Engineer: The target is RuvA, a subunit of the Holliday junction branch migration complex from Pseudomonadota: MIGRLRGIIIEKQPPLVLIEVGGVGYEVHMPMTCFYELPEAGQEAIVFTHFVVREDAQLLYGFNNKQERTLFKELIKTNGVGPKLALAILSGMSAQQFVNAVEREEVGALVKLPGIGKKNRRTLDC

The starting design is an 85-residue minibinder: DEKERLLQAMKRAARNFDNFAIEFLAEILEKVAGREDGEEIRREAIRKVLALRRALARAFRRVKRKVILGEDDEDEEDEDEDEDQ

Here is the predicted structure of the unmutated complex.
Amino acid sequence: MIGRLRGIIIEKQPPLVLIEVGGVGYEVHMPMTCFYELPEAGQEAIVFTHFVVREDAQLLYGFNNKQERTLFKELIKTNGVGPKLALAILSGMSAQQFVNAVEREEVGALVKLPGIGKKNRRTLDC
Amino acid sequence: DEKERLLQAMKRAARNFDNFAIEFLAEILEKVAGREDGEEIRREAIRKVLALRRALARAFRRVKRKVILGEDDEDEEDEDEDEDQ
Repeated sequence: MIGRLRGIIIEKQPPLVLIEVGGVGYEVHMPMTCFYELPEAGQEAIVFTHFVVREDAQLLYGFNNKQERTLFKELIKTNGVGPKLALAILSGMSAQQFVNAVEREEVGALVKLPGIGKKNRRTLDC
Repeated sequence: DEKERLLQAMKRAARNFDNFAIEFLAEILEKVAGREDGEEIRREAIRKVLALRRALARAFRRVKRKVILGEDDEDEEDEDEDEDQ
């Protein structure tokens, strides 16, 4: 839906950039490799975007070229890879950020102990 | 040119994943230290990380086809075409 923004960089708070277009400020999440290529605040930038709509969230992910956007889009189609994990993989973020992203995606089952599912059935077998 | 940058980006992403997977598994080991089921949890975590790595390899191959080779396959959910078997 939103595929490209051309506007003025208002703020850079890695990995988030605020880009103003026609008086509207768009918050765009970028891989750090793309973020580092942005010009200074106050300058114009063109960012290729992928728009993600969830239950009560609307998120823009941004890239400096169409090829890295394509890579991101294919990563998030992958089983077990959501947008946060894909950004972490592309960015080379801190290990803590990666762990947090993995724990939020599907690895929550790893934190939930395997014993939850087996106490009803294994008890009968003994 | 841009194809080369994409190939480097994918190579970098694969290294990032591998490094992060090691850190993730190390944290799991610490969190489950001393638990009776700790070895089972660690084994399951390794299994899931390896499955995820295989899925990433398939995604990288798909991107390579689309961008490097210029192919546009809509029905490429699984890469298991009958050509390998």

Where does it sit?

Analyst: Its two helices cover a hydrophobic stretch of the target that includes L71, I89, F98 and V102, bordered by the polar Q67, E74 and T78. The structures, and the effect of each substitution, are inferred from a model's predictions rather than measured.

Engineer: With that design as the baseline, what does F24Y do?

Analyst: Predicted affinity is far higher, and this candidate becomes the baseline. On helix 1, F24 rests against the target's V99, V102 and V107. Tyrosine keeps V102, reaches target L110 and hydrogen-bonds to the backbone of V111. The hydroxyl probably helps by adding a polar anchor while the ring still packs.

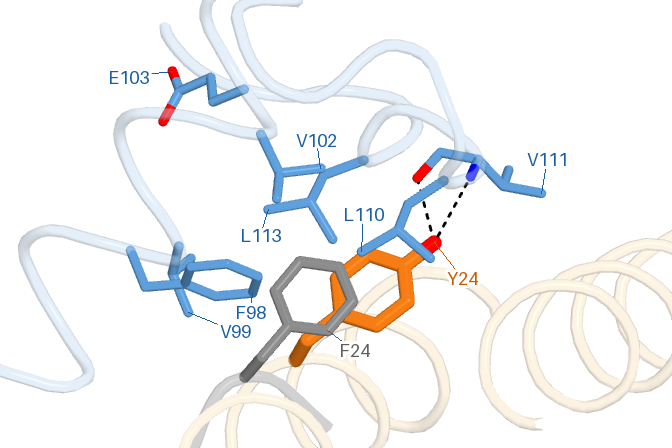
F24Y near target V102, L110 and V111, with the old side chain gray, the new one orange and target residues blue. In every panel, a dashed line is a polar contact in that particular model; a bond that most other predictions lack is treated as absent in the text.

Engineer: What about D1S+F20M?

Analyst: It ranks better, and both substitutions are kept. Position 1 has no lasting contact either way. On helix 1, methionine retains the phenylalanine's contacts with target I89 and F98 but gives up M93. A flexible hydrophobic chain may fit this surface more easily, though neither substitution appears alone.

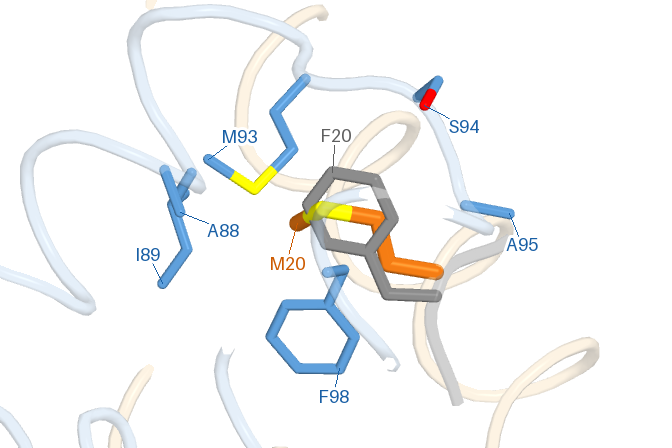
F20M beside target I89, M93 and F98.

Engineer: And A9V+G38A+A51K+V67Y?

Analyst: Computed binding goes up, giving a new baseline. On helix 1, V9 settles against target E68 and L71, which alanine only grazes. On helix 2, A38 stays off the target, K51 brushes target E105, and Y67 keeps valine's contact with T70. The binder shifts: N16 gains a hydrogen bond to the target's L90 backbone, while Y24 loses its bond to V111. Fuller packing or a steadier helix could contribute, but the credit belongs to the group.

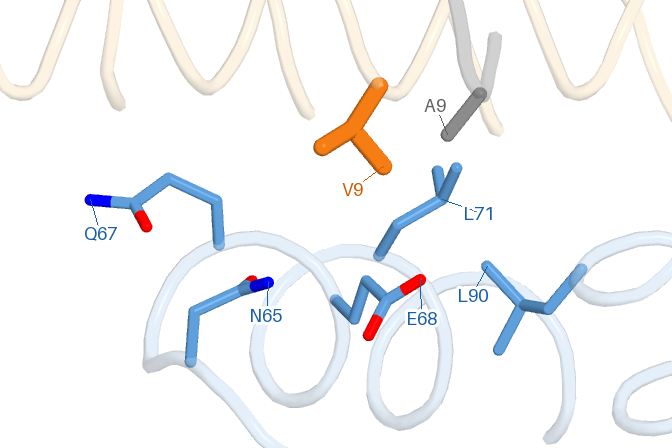
A9V with target Q67, E68 and L71.

Engineer: How does S1D+A26E+L52E+Y67D fare?

Analyst: It is expected to be a far weaker binder, so the baseline stands. Positions 1 and 26 have no stable contacts. On helix 2, L52 lies against target L85 and V102, whereas glutamate keeps only L85 in a shifted pose, and D67 retains little of tyrosine's contact with target T70. Placing a charge against hydrophobic residues is a plausible cost, although it is not isolated here.

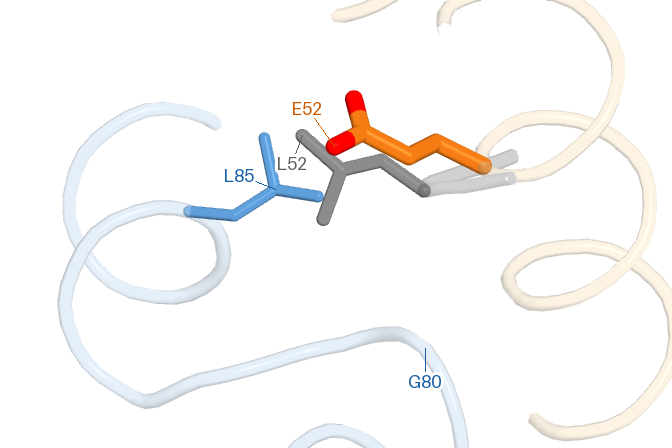
L52E near target G80 and L85, with the old binder superimposed on the new pose.

Engineer: What happens with E23M+K48W?

Analyst: This candidate is far less likely to bind, by the model, and is dropped. In the baseline, E23 skims target A95 and K48 lies against target V102. The variant cannot be placed reliably, so its contacts are unknown. Tryptophan may be too bulky for the space that lysine's slender chain occupies.

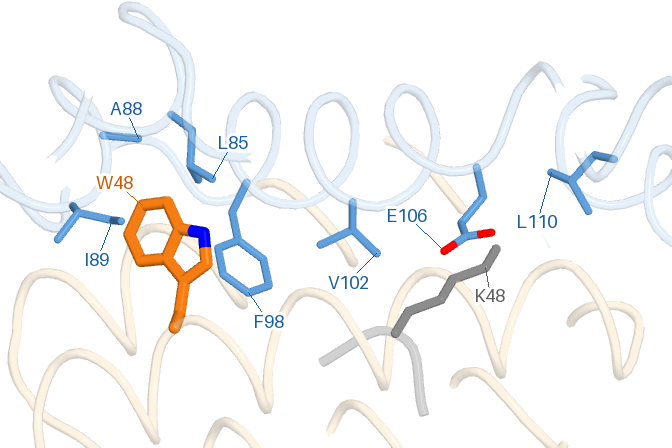
K48W overlaid on the earlier pose, among target L85, F98, V102 and L110.

Engineer: What does D75E do on its own?

Analyst: Predicted affinity is about the same, and the baseline is unchanged. The pose moves, but neither acid holds a target contact from this position in the binder's tail, and the charge is conserved.

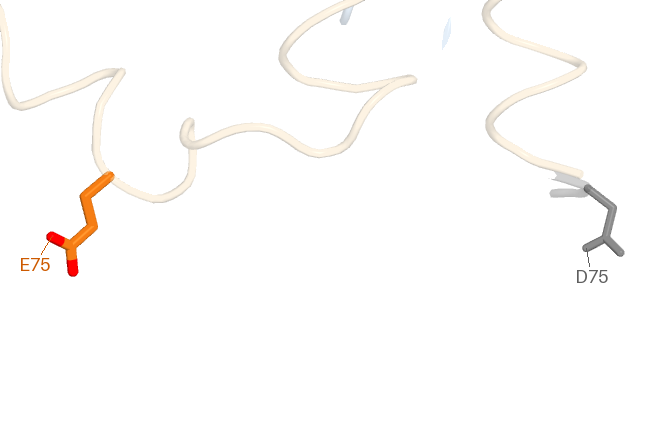
D75E with the old binder superimposed on the new pose and no target residue close enough to draw.

Engineer: How about M10Y+A21N+A59F+R62D?

Analyst: It ranks far worse and is set aside. The baseline's M10, A21 and A59 meet target L71, F98 and L75 respectively. Its R62 forms a salt bridge with target E74 and hydrogen-bonds to that residue's backbone and to T78. The variant has no trustworthy pose. Crowding by the new rings, or an acid facing E74, might be responsible.

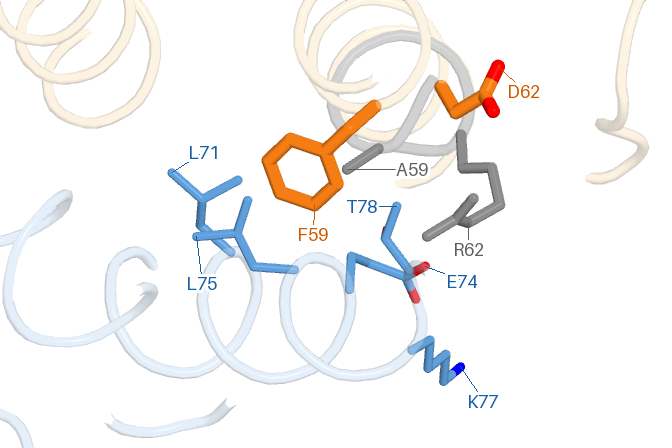
A59F+R62D overlaid on the earlier pose, near target E74, L75 and T78.

Engineer: And K31W+R35I?

Analyst: Computed binding goes down, so neither is kept. K31 only brushes target L124 and D125, while tryptophan lies against I116 and N120 and hydrogen-bonds to the latter. However, the binder's loop position 35 loses target C126, and L52 loses target V102. The new contacts apparently do not make up for the losses.

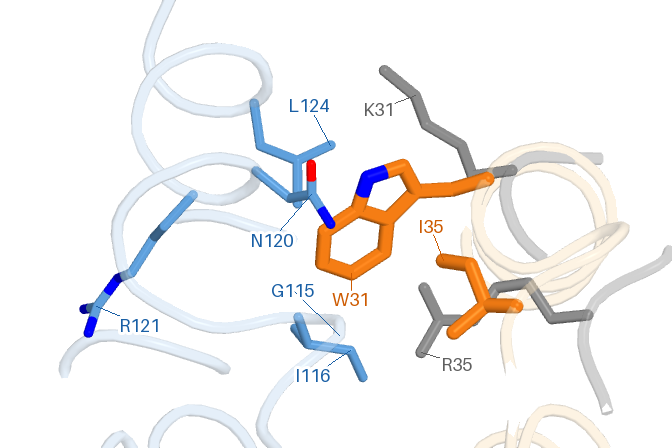
K31W+R35I near target I116, N120 and L124, with the old binder superimposed on the new pose.

Engineer: What comes of V9D+N16H+K31W+Y67N?

Analyst: Predicted affinity is far lower, and the baseline stays. The substitutions replace V9, which covers target E68 and L71, N16, which bonds to the target backbone at I89 and L90, and Y67, which meets target T70. K31 has only glancing contacts to lose. Disturbing several anchors together may explain the drop, but there is no dependable pose to show it.

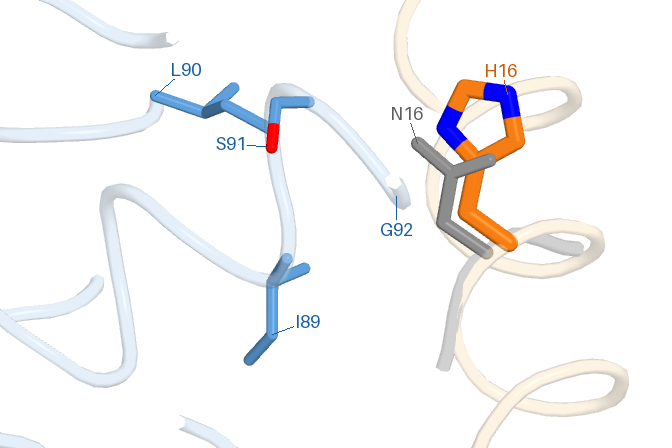
N16H overlaid on the earlier pose, beside target I89, L90, S91 and G92.

Engineer: Where does L6V+V9I+Y24F+V63I land?

Analyst: It ranks far worse and is discarded. V6 still meets target Q67, I9 trades target L71 for Q67, and F24 loses target V102. I63 adds target T70 and L71, but as the binder shifts, its M10 and A21 lose their packing and N16 loses its bond to L90. Even conservative substitutions can move an interface. The result agrees with the earlier preference for tyrosine over phenylalanine at 24, without isolating it.

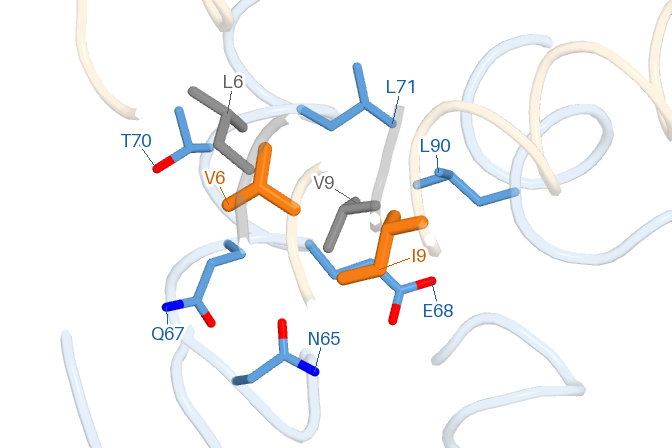
L6V+V9I near target Q67, E68 and L71.

Engineer: What about N16V+F17V?

Analyst: This is expected to be a weaker binder and is not carried forward. V16 touches target I89 and G92, but its side chain cannot make asparagine's hydrogen bonds to the target backbone. V17 keeps target I89 yet loses F98, which phenylalanine reaches. Either loss could matter, despite new contacts elsewhere, including a bond from binder R12 to the L90 backbone.

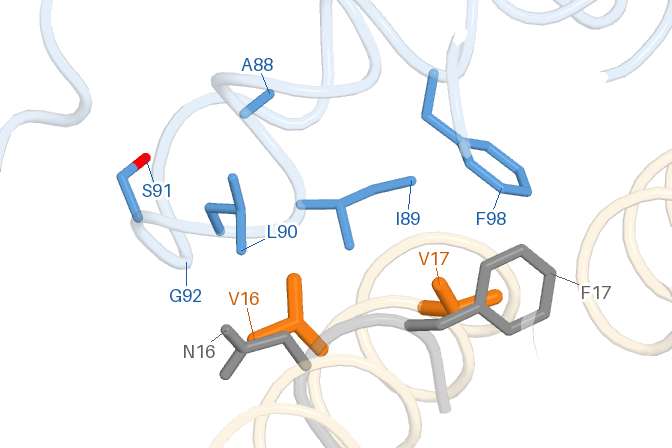
N16V+F17V with target I89, L90, G92 and F98.

Engineer: How does E2D+Y24E compare?

Analyst: Computed binding is essentially level, so the baseline remains. D2 hydrogen-bonds to target Q67, which E2 hardly reaches. In a shifted pose, E24 leaves target F98, V99 and V102 and bonds to the backbone of A109, L110 and V111. Binder F17 and M20 exchange F98 for L110. The new bonds seem to offset the lost packing, suggesting that position 24 can use a polar tip in more than one way.

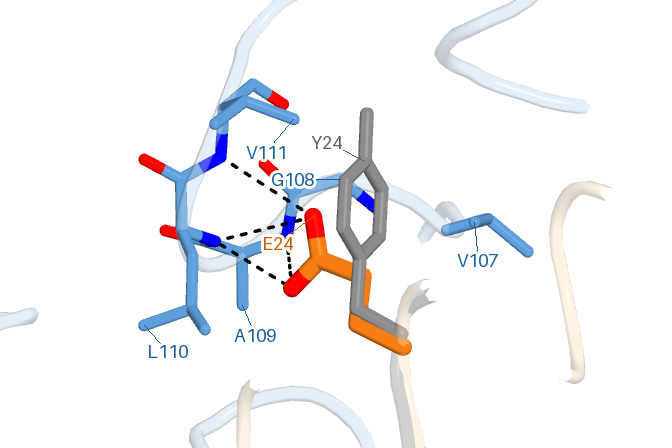
Y24E beside target A109, L110 and V111, with the old binder superimposed on the new pose.

Engineer: And F60L+D72E?

Analyst: The model makes it more likely to bind, and it becomes the baseline. On helix 2, leucine meets target L71 just as phenylalanine does, while tail position 72 stays free. The pose shifts so that binder Y24 and E27 reach target I116, and E27 bonds to the G117 backbone. Meanwhile M10 loosens from target L71 and M20 leaves I89. The local contacts do not explain the gain, which may come from this repositioning.

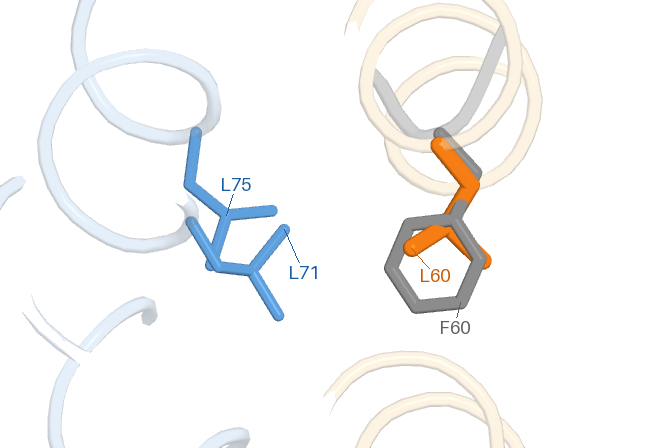
F60L next to target L71 and L75.

Engineer: What does R5E+D75E change?

Analyst: It ranks about the same and is not adopted. On helix 1, E5 keeps arginine's contact with target Q67 and adds a hydrogen bond, while position 75 remains unengaged. Binder R12 gains a salt bridge with target E68, and V32 loses target L113. Position 5 appears to tolerate either charge.

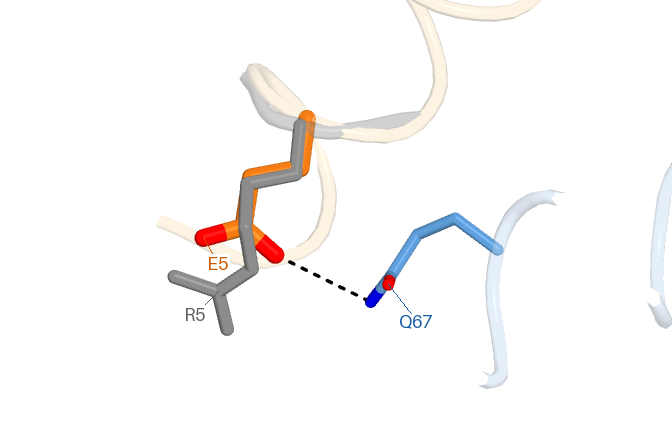
R5E beside target Q67.

Engineer: How about Q8E+E23Q?

Analyst: Predicted affinity holds steady, as does the baseline. Neither helix 1 position has a persistent target contact before or after, which probably explains the indifference to charge. Binder V32 again loses target L113 without evident cost.

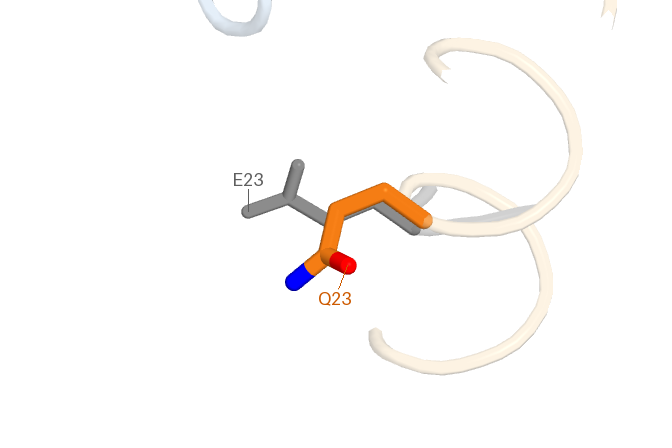
E23Q, with no target residue near enough to show.

Engineer: What happens with R5H+A21W+E27I+A55Q?

Analyst: Computed binding goes down sharply, and the candidate is dropped. H5 hydrogen-bonds to target Q67, and Q55 to the target's N79 backbone. But W21 loses alanine's contact with target F98, and I27 leaves target I116 and G117 for A95 and Q96. The displaced binder also loses F17's contact with F98 and N16's bond to L90. One possibility is that tryptophan cannot fit where alanine sits and pushes helix 1 out of place.

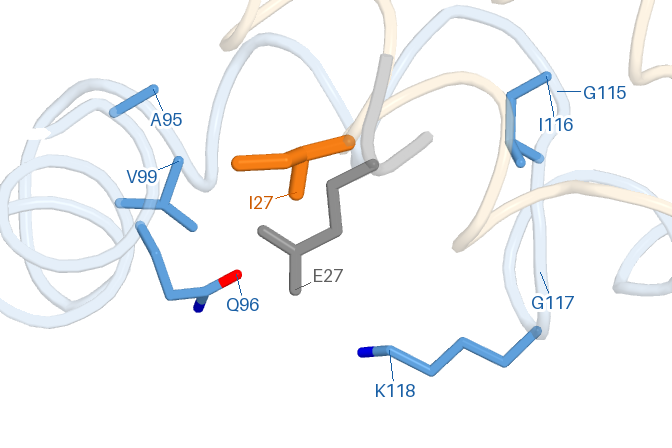
E27I with target A95, Q96, I116 and G117.

Engineer: And R5V+M10F+E76V+E79Q?

Analyst: It is expected to be a far weaker binder, so none of these is kept. V5 still meets target Q67, F10 grazes target L71 as methionine does, and the tail positions stay unengaged. Those contacts explain little. The pose shifts, however, taking A21 off target F98 and Y24 off target V102 and I116, which may account for the loss.

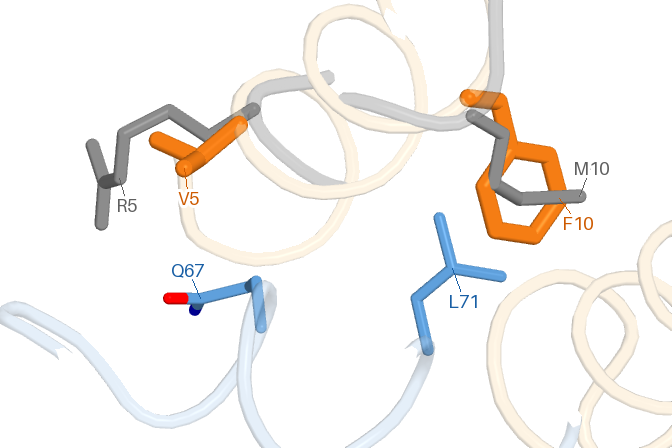
R5V+M10F near target Q67 and L71.

Engineer: Which design is best overall?

Analyst: The one carrying D1S+A9V+F20M+F24Y+G38A+A51K+F60L+V67Y+D72E, which ranks far better than the start and has a confidently predicted interface. Its sequence is: SEKERLLQVMKRAARNFDNMAIEYLAEILEKVAGREDAEEIRREAIRKVLKLRRALARALRRVKRKYILGEEDEDEEDEDEDEDQ

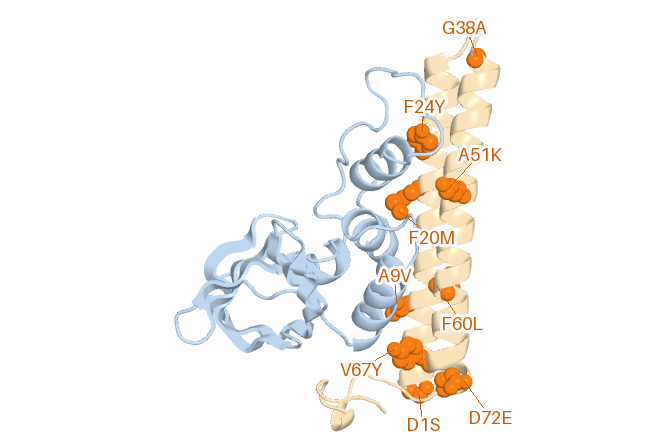
The final complex, with the target pale blue, the binder pale orange and side chains that differ from the start as orange spheres.

Engineer: What does this target want from a binder?

Analyst: The predictions favor a hydrophobic center, with binder F17, M20 and a small A21 around target F98, and L52 against target L85 and V102. The clearest single preference is tyrosine over phenylalanine at binder position 24. Glutamate there ranks similarly to tyrosine alongside E2D, so a polar tip seems useful. Toward the other end, binder V9, A59 and L60 cover target L71 and L75 with modest nonpolar side chains, and Y67 rests on T70.

Around that packing, the favored design has polar anchors: N16 to the target backbone at I89 and L90, E27 to the backbone of target G117, K51 to target E105, and R62 to target E74 and T78.

The predictions disfavor candidates with acids at binder positions 9, 52 or 62, large rings at 10, 21, 48 or 59, or a replacement for N16. Those warnings all come from combined substitutions, so each is tentative. Extra contacts tend not to raise predicted affinity when they come at the expense of the central packing and backbone hydrogen bonds.